The target was a DinB-like domain-containing protein from Paenibacillus, possibly a single domain of it: MENNRQIRSNIWNTVEDLSDMQINTRVEEGKWTIAQVLEHLYLMEKAITASMSRELNGGEIRPAEEKNFFLTLDRSRSVPAPAPLVPAEGFYTMNELKDKLGESRRTIEELLAGIPDEELAQRSFLHPVFGLMDLRQWLTFIGVHEQRHWGQIEELKMGLPPEE

The starting binder was a 124-residue nanobody: QVQLQESGGGLVQAGGSLRLSCTVSGRTFRADAMGWFRQAAGKGREFVAAMFVNTGIAYHTDSVKGRFTISKDSAKNTMYLQMNSLKPEDTAVYYCAHIGITFRGGYETITINWGQGTQVTVSS

This is the structural model for those sequences.
């Protein structure tokens, strides 16, 4: 199974009944809009996929230790999104975001098609917080990251004013 | 704040089973996770298993996969860790954890609330 597919489906189920105006509504000063969260997911998956592609196309064999992938859950912290992954201000349509996220998911699925887990475990690249992570760990990270932001989207949705 | 109460630890022979329980009270959010960590004597606290509260999607560290299962009973506000095929290496204090996740200003803030711990001792 890919937990990632289920998590992405939950996100779409949560937002599919919202209008373009609703997903671009700023519910509270200092928070992203629902559209910005969706754009952030796209930027993250695209960036990780690009790094995976580089490692698969000539990266050195460099396994990572199987220890603390879930360290995001082992201590309290507050972490900003890295600058390249900060979603731009502005108006996003639902169709535009669906196309972006569909493309980024298709690209990573095509990249990984037919590659055994053992090969994914042999290559790695740095996470700025968690250090060296292999490609299997990065794939799991995408899901955990989207699961956390799905909760953020649900919270934002509850804060939307009544419309229409 | 969240309050956690663990139970179910004890002494068991290798190959045996235990079920740990963690009862949760206080306010939680949809992004929250619940989990189990353990600390063997002289070692740091390490991740065992966690699940996201609203979906039940679970993750286990490799050394316990196939032997330990995290689950919940939402009606009782209780999370469980079923531990089968126990080994002496599983001997540790086991901590229930609530992992709160909030977002503001482009920051993701993770707040962990710990239980008091319950001792699990596996004899050979």
């Amino acid at each position: 199974m890919e937990n990632n597919r289920q998590i992405r489906s939950n996100i779409w189920n949560t937002v599919e009944d919202l209008s373009d105006m609703q997903i671009n509504t700023r519910v509270e000063e200092g928070k992203w809009t629902i559209a910005q969260v969706l754009e952030h997911l796209y930027l993250m998956e695209k960036a990780i996929t690009a790094s995976m592609s580089r490692e698969l196309n000539g990266g050195e064999i460099r396994p990572a230790e199987e220890k603390n992938f879930f360290l995001t859950l082992d201590r309290s912290r507050s972490v900003p999104a890295p600058a390249p992954l900060v979603p731009a201000e502005g108006f996003y349509t639902m169709n535009e975001l669906k196309d972006k996220l569909g493309e980024s998911r298709r690209t990573i699925e095509e990249l990984l098609a037919g590659i055994p887990d053992e090969e994914l475990a042999q290559r790695s690249f740095l996470h700025p917080v968690f250090g060296l992570m292999d490609l299997r760990q990065w794939l799991t990270f995408i899901g955990v990251h989207e699961q956390r932001h799905w909760g953020q989207i649900e919270e934002l949705k509850m804060g939307l004013p009544p419309e229409e | 704040q969240v309050q956690l109460q663990e139970s179910g630890g004890g002494l068991v022979q290798a190959g045996g089973s235990l079920r740990l329980s963690c009862t949760v009270s206080g306010r939680t959010f949809r992004a929250d996770a619940m989990g189990w960590f353990r600390q063997a004597a002289g070692k740091g606290r390490e991740f065992v298993a966690a699940m996201f509260v609203n979906t039940g999607i679970a993750y286990h560290t490799d050394s316990v996969k196939g032997r330990f299962t995290i689950s919940k009973d939402s009606a009782k506000n209780t999370m469980y860790l079923q531990m089968n095929s126990l080994k002496p290496e599983d001997t540790a204090v086991y901590y229930c954890a609530h992992i709160g996740i909030t977002f503001r200003g482009g920051y993701e803030t993770i707040t962990i609330n710990w239980g008091q711990g319950t001792q699990v001792t596996v004899s050979s």

All structures and binding outcomes here were computed, and none was measured in an assay. Residues are numbered sequentially along each chain, without an antibody numbering scheme.

The site combined a helical face of the target, including V144, Q147, R148, W150 and E154, with a short strand from S76 to P80 and nearby loops. The binder's CDR1 and CDR2 lay mainly against the helices, while CDR3 reached both R148 and the strand.

## Variant 1: I101T, I112D

With I101T and I112D in CDR3, the binder was predicted to grip the target better. I101 had rested against the target's R148, which threonine only grazed. I112 had lain against the target's D74 and R75 and hydrogen-bonded to S76 through its backbone, whereas aspartate lightly brushed L71, T72, R75 and S76. Framework residue F37 gained contact with the target's L71. Polar side chains may have suited these polar surroundings, though the contacts did little to explain the gain. Both changes were kept.

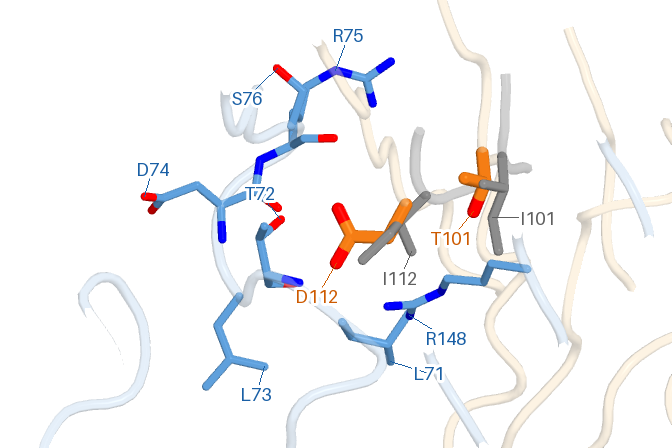
I112D and I101T near the target's L71 to S76 and R148, with old side chains gray, new ones orange and target residues blue. These views use one predicted model apiece and draw its polar contacts as dashes; a bond that most other predictions lack is treated as absent in the text.

## Variant 2: Y107W, E108D

The predicted verdict on Y107W and E108D was much weaker binding, with no reliable pose. Y107 had covered the target's S78, V79 and P80. E108 had paired its backbone with the target's V79 and formed a salt bridge with R148. A bulkier ring or a shorter acid could have disturbed this fit along the strand. Neither was kept.

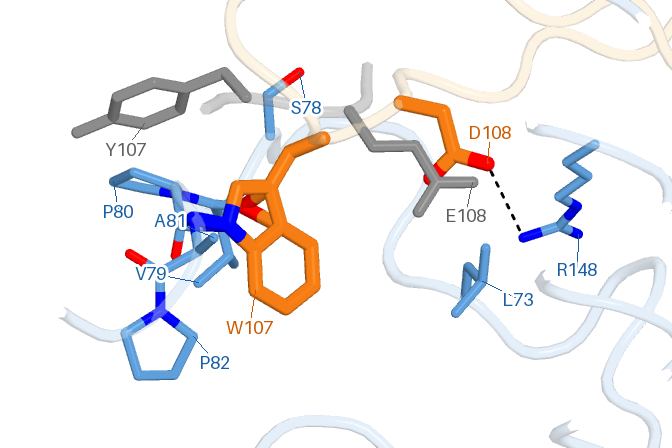
E108D and Y107W beside the target's S78 to P82 and R148.

## Variant 3: Y59D, I99L

Y59D and I99L were predicted to make binding far looser, and no convincing complex emerged. Y59 in CDR2 had sat against the target's F70, T140 and V144, and I99 in CDR3 against L71. Leucine is a mild substitute for isoleucine, so the likelier cause was putting a charge on a largely hydrophobic patch. The running best stood.

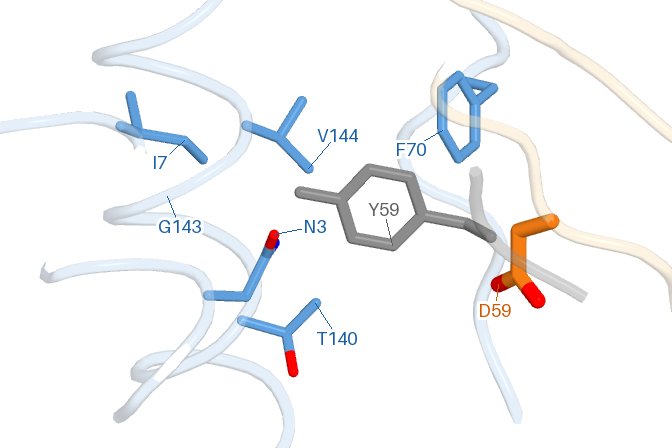
Y59D near the target's F70, T140 and V144.

## Variant 4: F52S, Y107Q

With F52S and Y107Q, the modelled grip was far worse, and the binder could not be placed with confidence. F52 had spanned the target's F70, V144, Q147 and R148, while Y107 lay along the strand. Losing both rings probably removed too much close-fitting surface. Both changes were dropped.

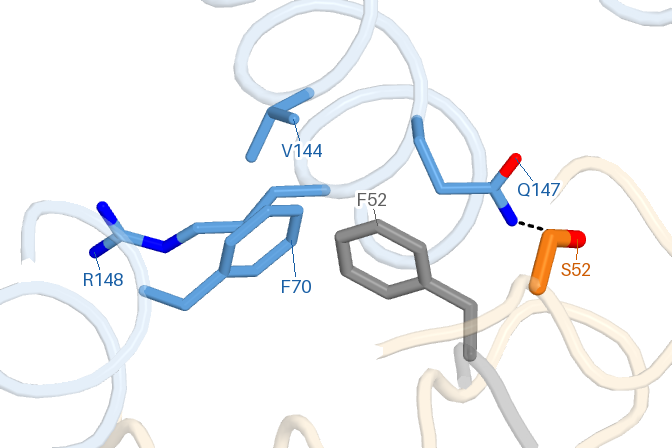
F52S facing the target's F70, V144, Q147 and R148.

## Variant 5: N54I, I57T

For N54I and I57T in CDR2, predicted binding worsened sharply, leaving no dependable pose. N54 had hydrogen-bonded to the target's Q147 and E154, which an isoleucine side chain cannot do. I57 had met the target's I7, for which threonine offers less hydrophobic surface. Either mismatch could have mattered, and both were discarded.

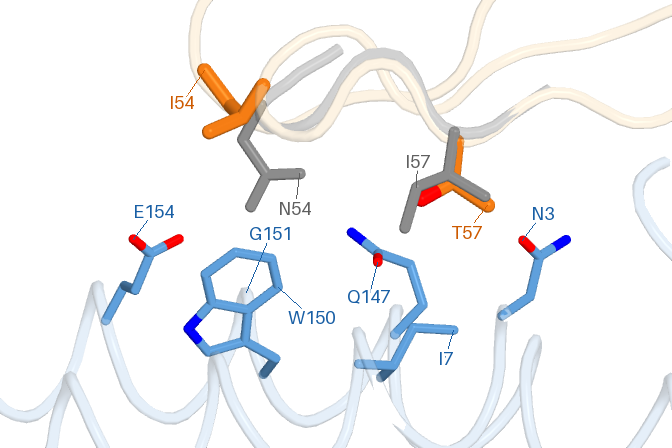
N54I and I57T, laid onto the earlier design's pose, near the target's I7, Q147 and E154.

## Variant 6: E108R, T109Y

E108R and T109Y were predicted to leave the binder far more loosely bound. The pose shifted, and R108 lay against the target's V129, without glutamate's bonds to V79 and R148. Y109 gave up threonine's hydrogen bond to the target's S78 for F70, V144 and R148. Charge repulsion from R148 or the larger ring may have pulled CDR3 off the strand. The running best remained.

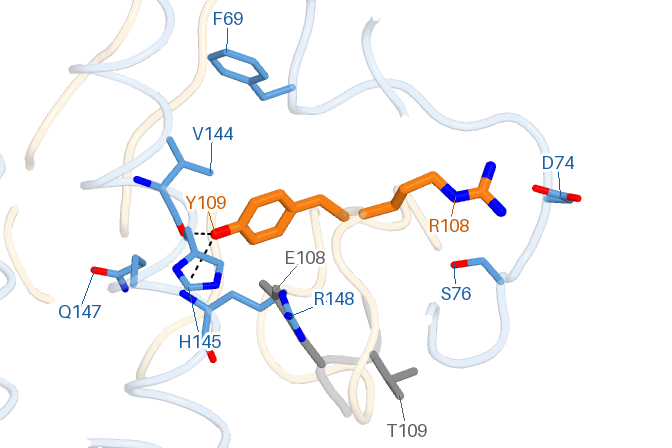
T109Y and E108R, with the old binder laid onto the new pose, near the target's S76, V144 and R148.

## Variant 7: A31R, V53W, T55S

With A31R, V53W and T55S, the computed grip improved. In CDR1, R31 settled against the target's G151, which alanine had only skimmed. S55 kept threonine's hydrogen bond to the target's Q147 and its contact with W150, while position 53 made no lasting contact before or after. Nearby, N54 gained the target's W150 and I57 gained Q6. A snugger fit along the helices may have helped, though no single change could be credited. All three were carried forward.

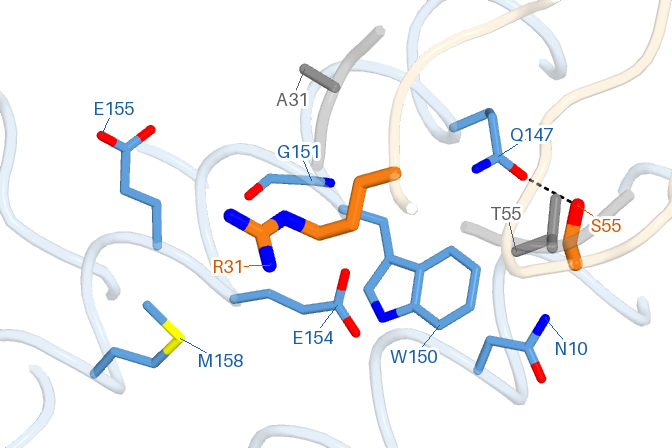
T55S and A31R near the target's Q147, W150, G151 and E155.

## Variant 8: G106M, I110L, T111A

The prediction for G106M, I110L and T111A was much poorer binding. The pose moved, breaking the backbone hydrogen bonds from G106 to the target's A81 and from I110 to R77. Position 111 lost the target's S76, and R104 lost its salt bridge with E28. Glycine's flexibility and the strand preference of isoleucine and threonine may have supported the loop's shape. None was kept.

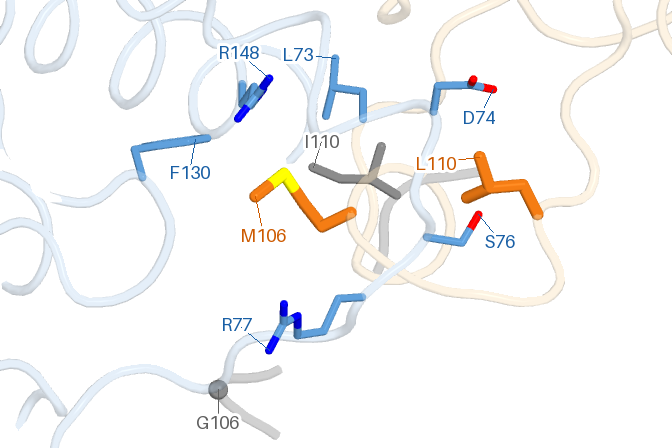
G106M and I110L, with the old binder laid onto the new pose, near the target's L73, R77 and R148.

## Variant 9: I99L, E108T

Carrying I99L and E108T, the binder was predicted to bind about as tightly as the running best. Position 99 traded the target's L71 for F70. T108 lost the salt bridge with the target's R148 but kept the backbone bond to V79, suggesting that the bridge was dispensable. The tolerance of leucine also pointed toward Y59D as the trouble in variant 3. The running best was unchanged.

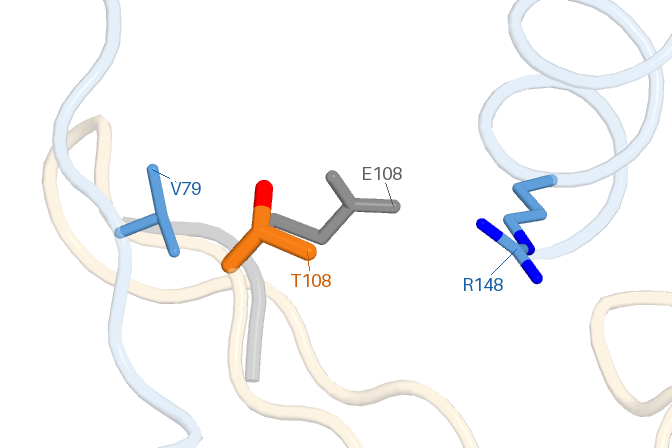
E108T beside the target's V79 and R148.

## Variant 10: F52H, D112M

With F52H and D112M, the expected grip was worse. Histidine kept the target's F70 and Q147 but lost V144 and R148. M112 reached the target's F70 and L71 and kept the backbone pairing with R75, but lost a further hydrogen bond that D112 made to that residue's backbone in the running best. Reduced coverage of the helix or the missing bond could explain the decline. Both changes were rejected.

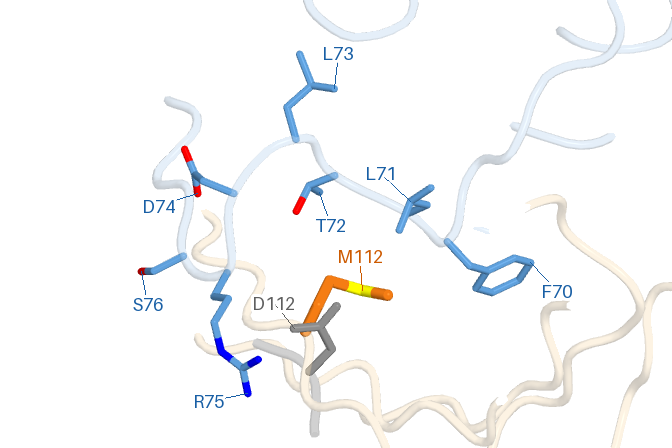
D112M beside the target's F70, L71 and R75.

## Variant 11: R31A, T101I, D112I

The modelled verdict on R31A, T101I and D112I, which restored starting residues, was weaker binding. Position 31 still touched the target's G151, and position 101 still touched R148. I112 exchanged aspartate's hydrogen bonds to the target's R75 for a backbone bond to S76, and F37 lost L71. This was consistent with aspartate helping to seat the end of CDR3, but did not isolate it. The running best stood.

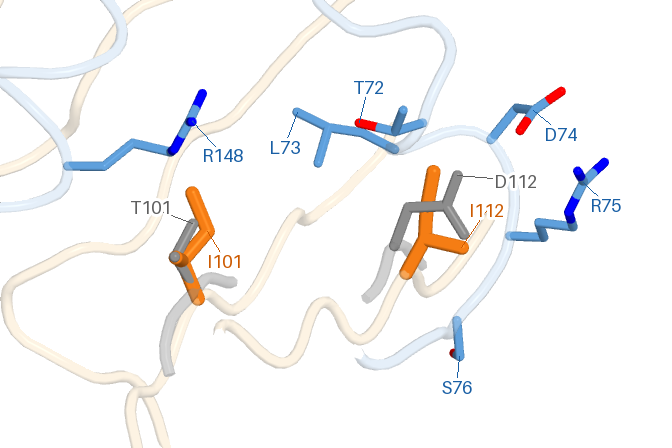
D112I and T101I near the target's L73 to S76 and R148.

## Variant 12: S55A, T101F

S55A and T101F were predicted to loosen binding. Alanine stayed against the target's W150 but lost the hydrogen bond to Q147, while phenylalanine met R148 as threonine had. Y107 and T109 also lost contacts with the target's strand. The missing hydroxyl or the added bulk may have been responsible, and neither change was kept.

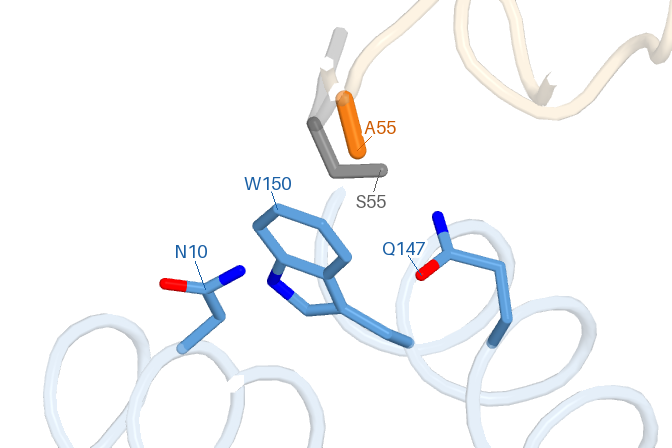
S55A near the target's N10, Q147 and W150.

## Variant 13: M34V, T102S

With M34V in CDR1 and T102S in CDR3, the predicted grip was better. Neither position touched the target consistently before or after, so the contacts did not explain the result. The smaller side chains may have altered how the loops settled. Both joined the running best.

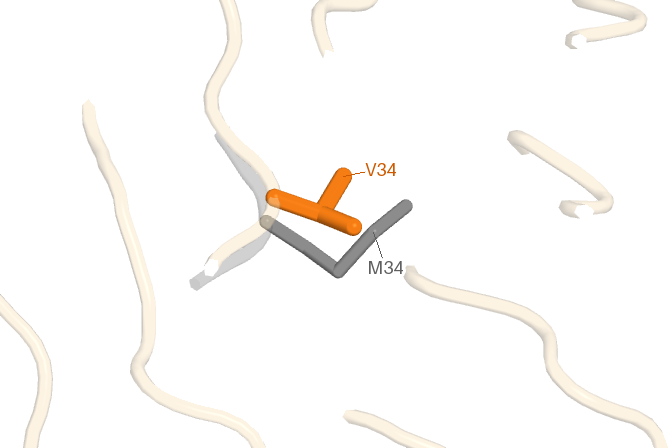
M34V, with no target residue close enough to be drawn.

## Variant 14: G106T, Y107S, T109L

For G106T, Y107S and T109L, computed binding worsened. T106 touched the target's A81 but lost glycine's backbone bond to it. S107 left the target's V79 and P80 and bonded to R148 through its backbone, while L109 traded the hydrogen bond to S78 for contact with F70 and R148. The new contacts apparently could not replace the hold on the strand. All were dropped.

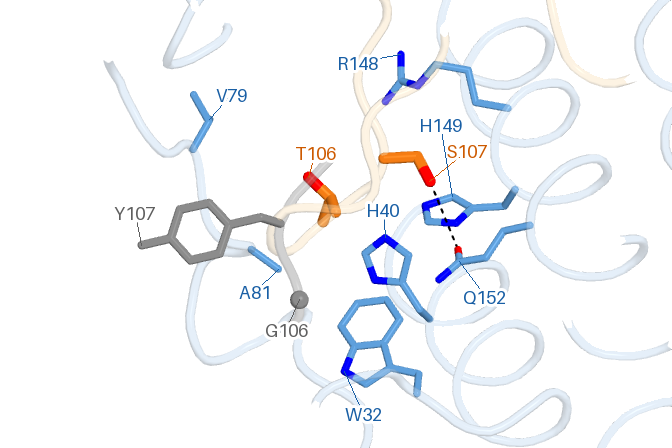
G106T and Y107S, with the old binder laid onto the new pose, near the target's V79, A81 and R148.

## Variant 15: R31E, Y107S

With R31E and Y107S, the binder was predicted to bind more loosely. In the running best, R31 formed a salt bridge with the target's E155. Glutamate kept the contact with G151 but lost that bridge and brought a like charge nearby. Serine only brushed the target's V79 and P80, which tyrosine had covered. Either loss could have contributed, and neither change was kept.

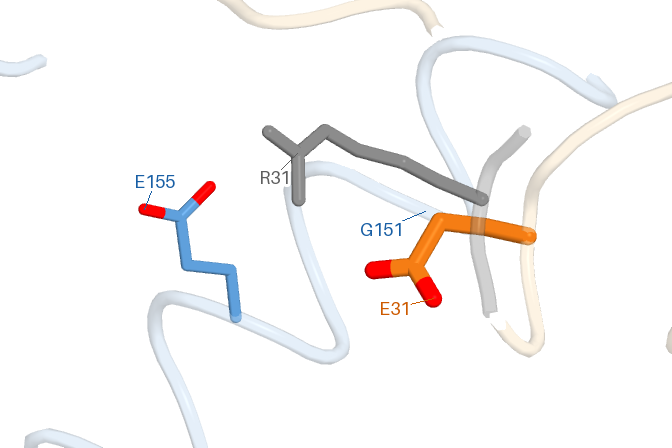
R31E beside the target's G151 and E155.

## What the predictions favored

The overall best was variant 13, carrying A31R, M34V, V53W, T55S, I101T, T102S and I112D. It was predicted to bind far better than the start, with moderate confidence in the interface.

Its sequence was: QVQLQESGGGLVQAGGSLRLSCTVSGRTFRRDAVGWFRQAAGKGREFVAAMFWNSGIAYHTDSVKGRFTISKDSAKNTMYLQMNSLKPEDTAVYYCAHIGTSFRGGYETITDNWGQGTQVTVSS

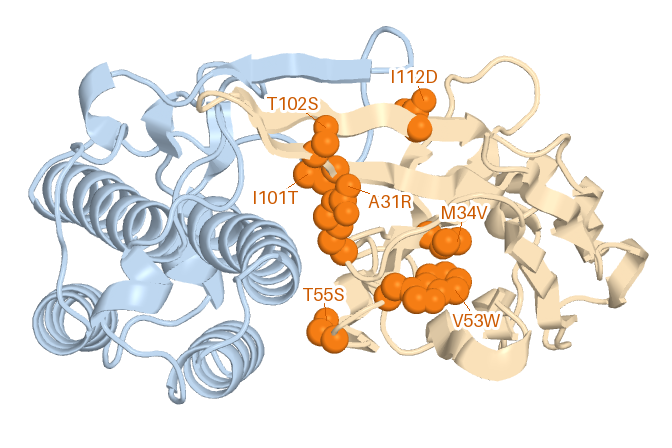
The whole final complex, with the target pale blue, the binder pale orange and side chains that differ from the start as orange spheres.

Because changes came in groups, the preferences of single positions remained inferences. On the helical face, the predictions favored aromatic F52 and Y59 over the target's F70 and V144, and hydrophobic I57 against I7. Around these, they favored hydrogen-bonding N54 and S55 at the target's Q147, and positive R31 near E155.

In CDR3, they favored backbone pairing with the target's R75, R77, V79 and A81, supported by glycine at 106, tyrosine at 107, threonine at 109 and isoleucine at 110. Polar T101 and D112 were preferred, while position 108 tolerated threonine without its salt bridge. The predictions argued against shrinking the aromatic side chains, removing CDR2's hydrogen bonds, placing like charges together, or adding bulk where CDR3 followed the target's strand.